The target is NsrR from Fusobacterium, a helix-turn-helix transcriptional repressor; the sequence shown may be a single domain of it. The binding site is a mostly helical surface with adjoining strands and a loop, and the binder is an 88-residue miniprotein.

Target sequence: MRIKNEIEYVIRILLYLTKYGENRIVSSNEISDAENIPHLFSLRILKKLEKAGLVKIYKGARGGYQLTKPSEEITLRDAVETIEPVICIKDCLGNLEACNLRKGDCAVHRAFNGIQREFIRALESRNFKELAEETYHDD

Starting binder: GLTDAETVRQFIERLREAFENGEPVFDVADDMLEWALQELDSVETFYSLIDLLLAYQPKGGEDEAADRRYLAALERLLREVEALEAAQ

Co-folded model of the target and the binder:
Amino acid sequence: MRIKNEIEYVIRILLYLTKYGENRIVSSNEISDAENIPHLFSLRILKKLEKAGLVKIYKGARGGYQLTKPSEEITLRDAVETIEPVICIKDCLGNLEACNLRKGDCAVHRAFNGIQREFIRALESRNFKELAEETYHDD
Amino acid sequence: GLTDAETVRQFIERLREAFENGEPVFDVADDMLEWALQELDSVETFYSLIDLLLAYQPKGGEDEAADRRYLAALERLLREVEALEAAQ
Repeated sequence: MRIKNEIEYVIRILLYLTKYGENRIVSSNEISDAENIPHLFSLRILKKLEKAGLVKIYKGARGGYQLTKPSEEITLRDAVETIEPVICIKDCLGNLEACNLRKGDCAVHRAFNGIQREFIRALESRNFKELAEETYHDD
Repeated sequence: GLTDAETVRQFIERLREAFENGEPVFDVADDMLEWALQELDSVETFYSLIDLLLAYQPKGGEDEAADRRYLAALERLLREVEALEAAQ
């Protein structure tokens, strides 16, 4: 099981904006260059972040991107939900018809529901202010 | 602001000008993508622009046949966006 590449890019862009975009508007080229993300892919991610309400677009030649709210209010859950609006670790958790045995009322389904809740809680427990401080701890 | 159809139309118009003037169409399109991101409301339309640019990929920077195919694909996208907006 692995997290989608798009989610990794969302996290890296949010980290960068947290660290370097608190008091200024940041260009897409700066983000792409600094995070080593292909520029076209960074544009895709920035558009999704704007749709998710996490990034504001400033139009024009001197435009760019900035977080819409304090980085301590943005969590790893928010990052994952930018790409995966319904967080499911197994098909039958999001679709009872995929469960052939008891239509979601079984010990396996209940066990994975519990695991999914803990996974979501873990994602919510980490905010981007903390993550940026841990990531960009320079001497 | 511009509707999404108007934005795509302006994108195409600038690229047709670039093609006629001998400018590198790929580079002009790439430079305009951030403007398109800022102006378009639709994520899906924006993703279509990105996908078309990636599929275009002219070798050596100049390929008139590739440029013409790319412009034709953009015209098809414009008609799709116009149809969607007319149905709204």

All structures and binding effects here are computed by a model, not measured. Each design adds one mutation to the parent sequence, the best binder so far, and is compared with it.

## Design 1: E39D

Problem: Binder E39, in helix 2, forms a salt bridge with target K59. What happens when E39D keeps the charge but shortens the side chain?

Solution: The mutation is predicted to weaken binding greatly, and the model cannot place the binder reliably. Aspartate may be too short to reach the lysine.

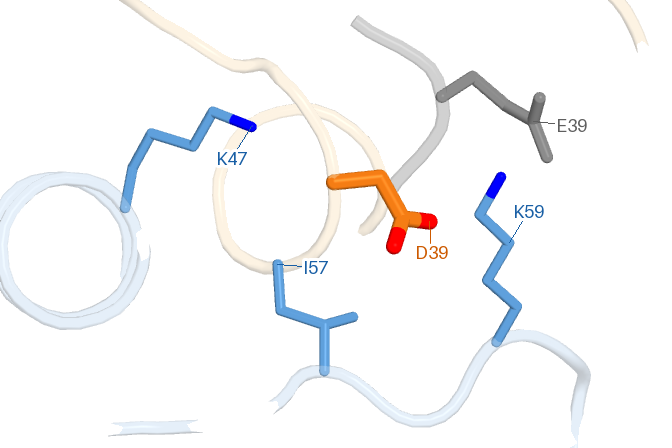
E39D laid onto the parent's pose near target K47, I57 and K59, with the old side chain gray, the new one orange and target residues blue. Here and below, any dashes link polar atoms that lie close in one sampled model; the discussion ignores those that don't recur across predictions.

## Design 2: Q38M

Problem: Binder Q38, in helix 2, rests against target I57 and K59 and hydrogen-bonds to the backbone of G60. How does the nonpolar Q38M compare?

Solution: This design is expected to be a weaker binder. Its pose is uncertain, but glutamine's amide probably suits this partly polar spot better than methionine's thioether.

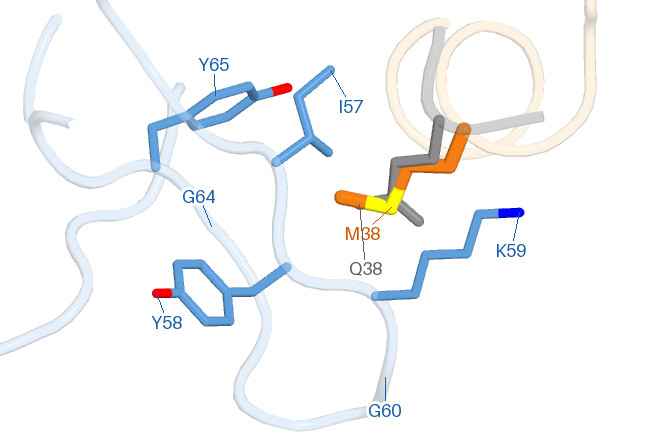
Q38M beside target I57, K59 and G60.

## Design 3: D51N

Problem: In helix 3, binder D51 makes a salt bridge with target R44. What follows when D51N keeps the shape and removes the charge?

Solution: By the model, the design is less likely to bind, and no clear pose emerges. Lost attraction to the arginine is a plausible cause.

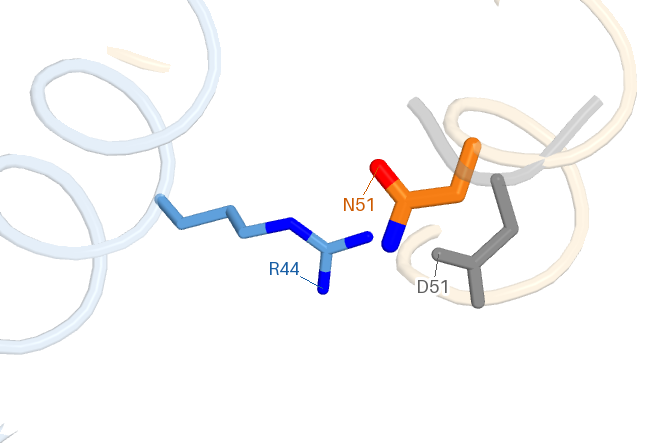
D51N overlaid on the parent's pose, with target R44.

## Design 4: D30Y

Problem: Binder D30, in helix 2, only grazes target L40. What does an aromatic ring, D30Y, do here?

Solution: It is predicted to strengthen binding, and D30Y joins the parent sequence. The tyrosine lies against target L40, probably covering nonpolar surface that a short, charged aspartate leaves exposed.

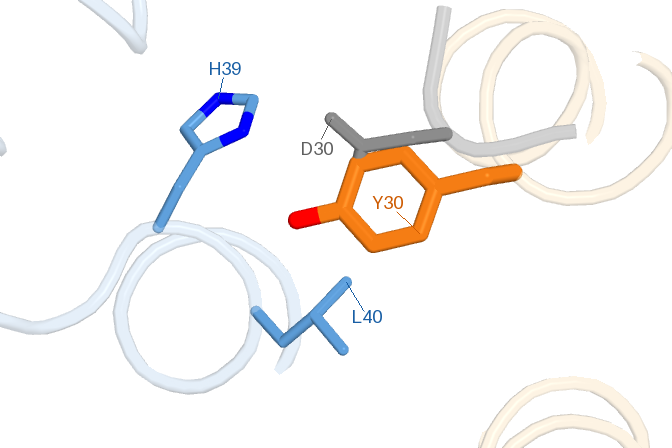
D30Y with target H39 and L40.

## Design 5: Q38T

Problem: In the new parent sequence, binder Q38 still touches target I57 and K59. How does Q38T, smaller but still polar, fare?

Solution: A much weaker binder is expected, with no dependable pose. Since methionine also does worse, the position seems to need glutamine's combination of length and polarity.

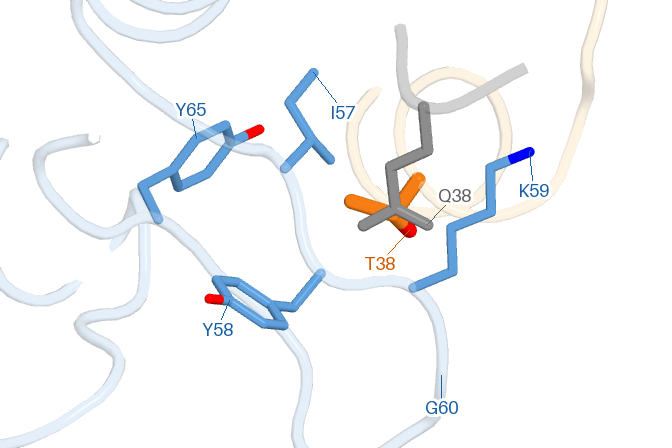
Q38T near target I57, K59 and G60.

## Design 6: I50W

Problem: Binder I50, in helix 3, leans on target R44. What comes of offering more hydrophobic surface through I50W?

Solution: The model finds this design far less likely to bind and cannot settle on an arrangement. The bulky indole may not fit where isoleucine does.

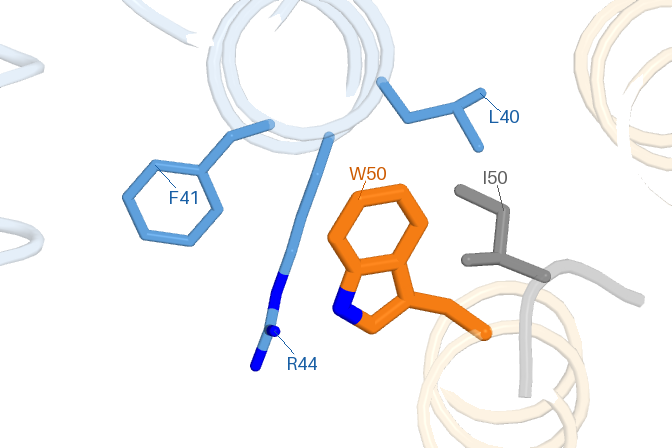
I50W among target L40, F41 and R44.

## Design 7: E39K

Problem: Binder E39 remains paired with target K59. What is the effect of reversing its charge with E39K?

Solution: Predicted binding weakens sharply. No pose is trustworthy, but two neighbouring lysines would presumably repel. Together with E39D, this suggests that both charge and reach matter.

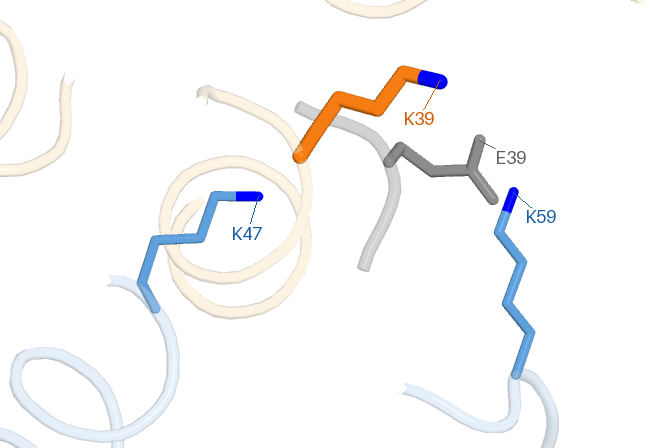
E39K placed on the parent's pose, near target K47 and K59.

## Design 8: L40P

Problem: The binder's own L40, in the loop between helices 2 and 3, hydrogen-bonds through its backbone to target K47. Does L40P make a difference?

Solution: Yes, the design is expected to be a far weaker binder. Its placement is unresolved, but proline restricts the backbone and may turn the loop away from that lysine.

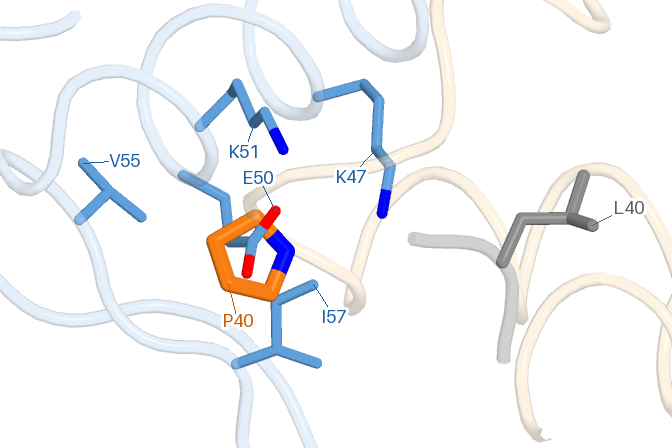
Binder mutation L40P laid onto the parent's pose, near target K47, E50 and K51.

## Design 9: D51W

Problem: D51W trades the binder's salt bridge with target R44 for a large ring, of a kind that can stack on arginine. How does the trade turn out?

Solution: Binding is much less likely, by the model, which offers no firm pose. Any stacking apparently fails to replace the charge pair.

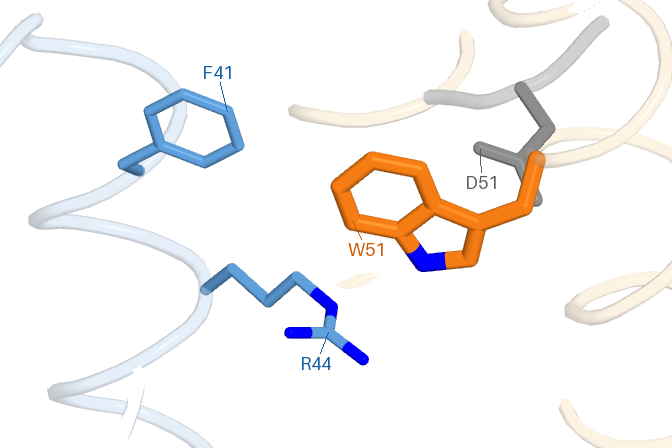
D51W beside target F41 and R44.

## Design 10: D51Y

Problem: D51Y replaces the same partner of target R44 with a smaller ring bearing a hydroxyl. What should we expect?

Solution: This mutation is also predicted to weaken binding severely, leaving the pose in doubt. A neutral hydroxyl is probably a poor substitute for a carboxylate.

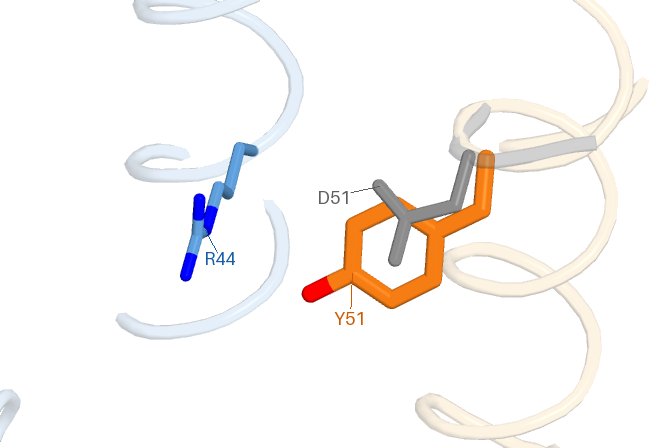
D51Y with target R44.

## Design 11: L53F

Problem: Binder L53, in helix 3, has no consistent contact with the target. Does L53F change anything?

Solution: The design is expected to be a stronger binder, so L53F is carried forward alongside D30Y. Phenylalanine reaches target L40, likely extending the hydrophobic cover provided by binder Y30 and L54.

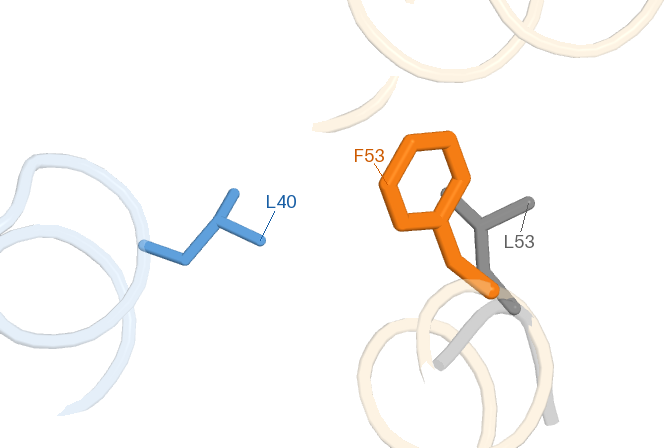
L53F with target L40.

## Design 12: E34I

Problem: Binder E34, in helix 2, hydrogen-bonds to target S28 and Y65 and sits against L43 and Y65. How does the hydrophobic E34I perform in this mixed setting?

Solution: The model rates it far less likely to bind. The geometry is uncertain, but isoleucine's side chain can make neither hydrogen bond, which may explain the loss.

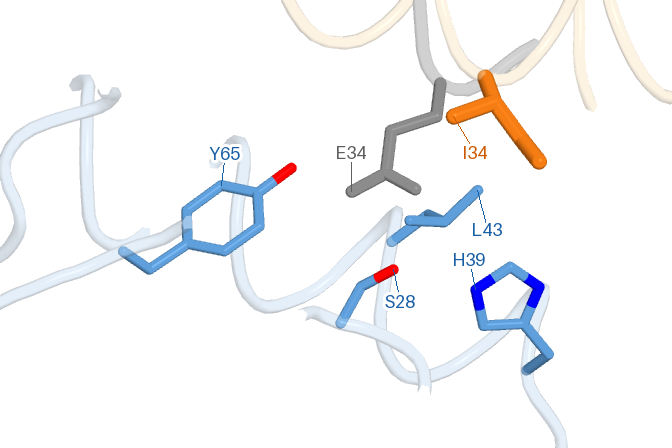
E34I overlaid on the parent's pose, with target S28, H39, L43 and Y65.

## Design 13: L37A

Problem: Binder L37, in helix 2, nestles among target L43, K47 and Y65, and its backbone hydrogen-bonds to K47. What does trimming it with L37A do?

Solution: Weaker binding is predicted. The backbone bond survives, but the side-chain contacts vanish, and binder E34 stops packing against target L43 and Y65. Binder Q38 regains its bond to the backbone of target G60, apparently too little to offset the lost packing.

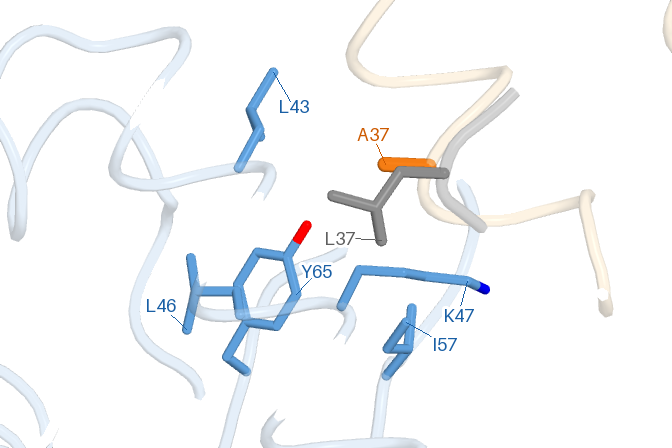
L37A among target L43, K47, I57 and Y65.

## Design 14: D51E

Problem: Binder D51 still pairs with target R44. What if D51E preserves the charge and adds one methylene?

Solution: The result is expected to be a much weaker binder, and the model cannot position it with confidence. Charge alone seems insufficient: all the substitutions here point to a need for aspartate's length and charge together.

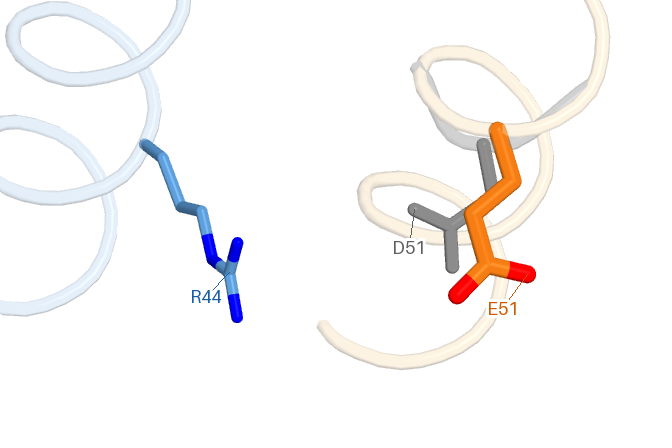
D51E next to target R44.

## Design 15: D41W

Problem: Binder D41, in the loop, just brushes target K47 and K51. How does the larger, aromatic D41W fare?

Solution: It is predicted to weaken binding greatly, with no reliable pose. The parent's slight contacts do not explain so large an effect, though the loop may favor a small acid near these lysines.

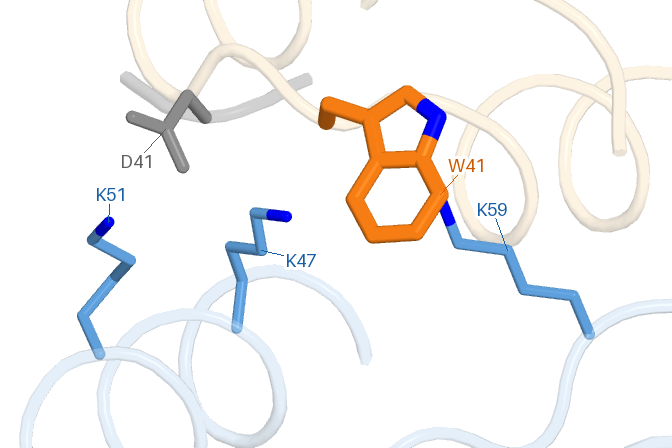
D41W near target K47, K51 and K59.

## Design 16: E34V

Problem: Binder E34 bonds to target S28 and Y65 and touches L43. What happens with the compact, branched E34V?

Solution: By the model, binding becomes much less likely. Valine contacts target H39 and L43 but makes neither hydrogen bond. Binder Y30 loses a hydrogen bond to target H39, and binder L37 loses its hold on target K47, while binder Q38 and E39 gain hydrogen bonds to the target's K59–G60 loop. As with isoleucine, the missing carboxylate is the likely cause, here perhaps letting the helix shift.

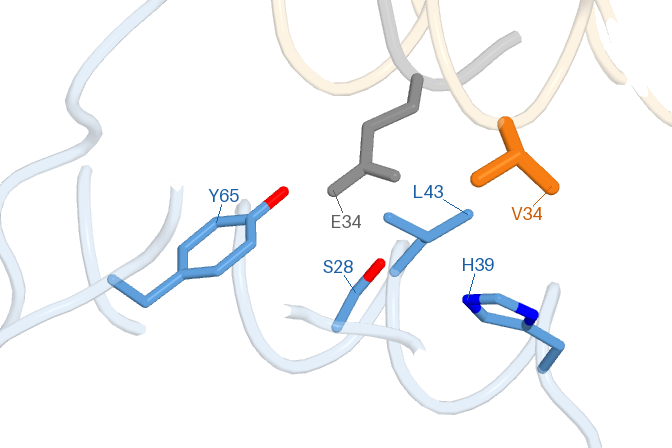
E34V with target S28, H39, L43 and Y65.

## What the target wants

The best design combines D30Y and L53F. It has a confidently modelled interface and is expected to be a much stronger binder than the starting sequence.

Final binder: GLTDAETVRQFIERLREAFENGEPVFDVAYDMLEWALQELDSVETFYSLIDLFLAYQPKGGEDEAADRRYLAALERLLREVEALEAAQ

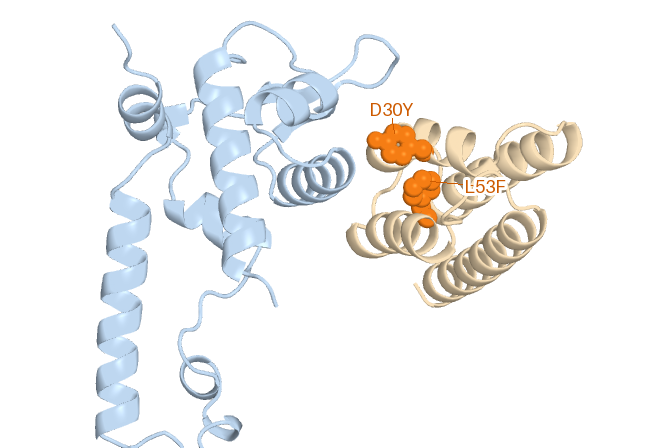
The final complex, with the target pale blue, the binder pale orange and the side chains from D30Y and L53F as orange spheres.

The predictions favor aromatic rings at binder positions 30 and 53, around target L40, and leucine's hydrophobic bulk at 37, against target L43, K47 and Y65. They also favor closely matched polar side chains: binder E34 for target S28 and Y65, binder Q38 for target I57 and K59, binder E39 for target K59, and binder D51 for target R44. Binder V43, F46, Y47 and L54 add contacts, though no mutation tests them.

The predictions disfavor removing or resizing those polar groups, even when the charge is kept, as well as proline at binder position 40 and tryptophan at 41 or 50. Extra bulk appears to help where it reaches nearby nonpolar surface without giving up an existing interaction.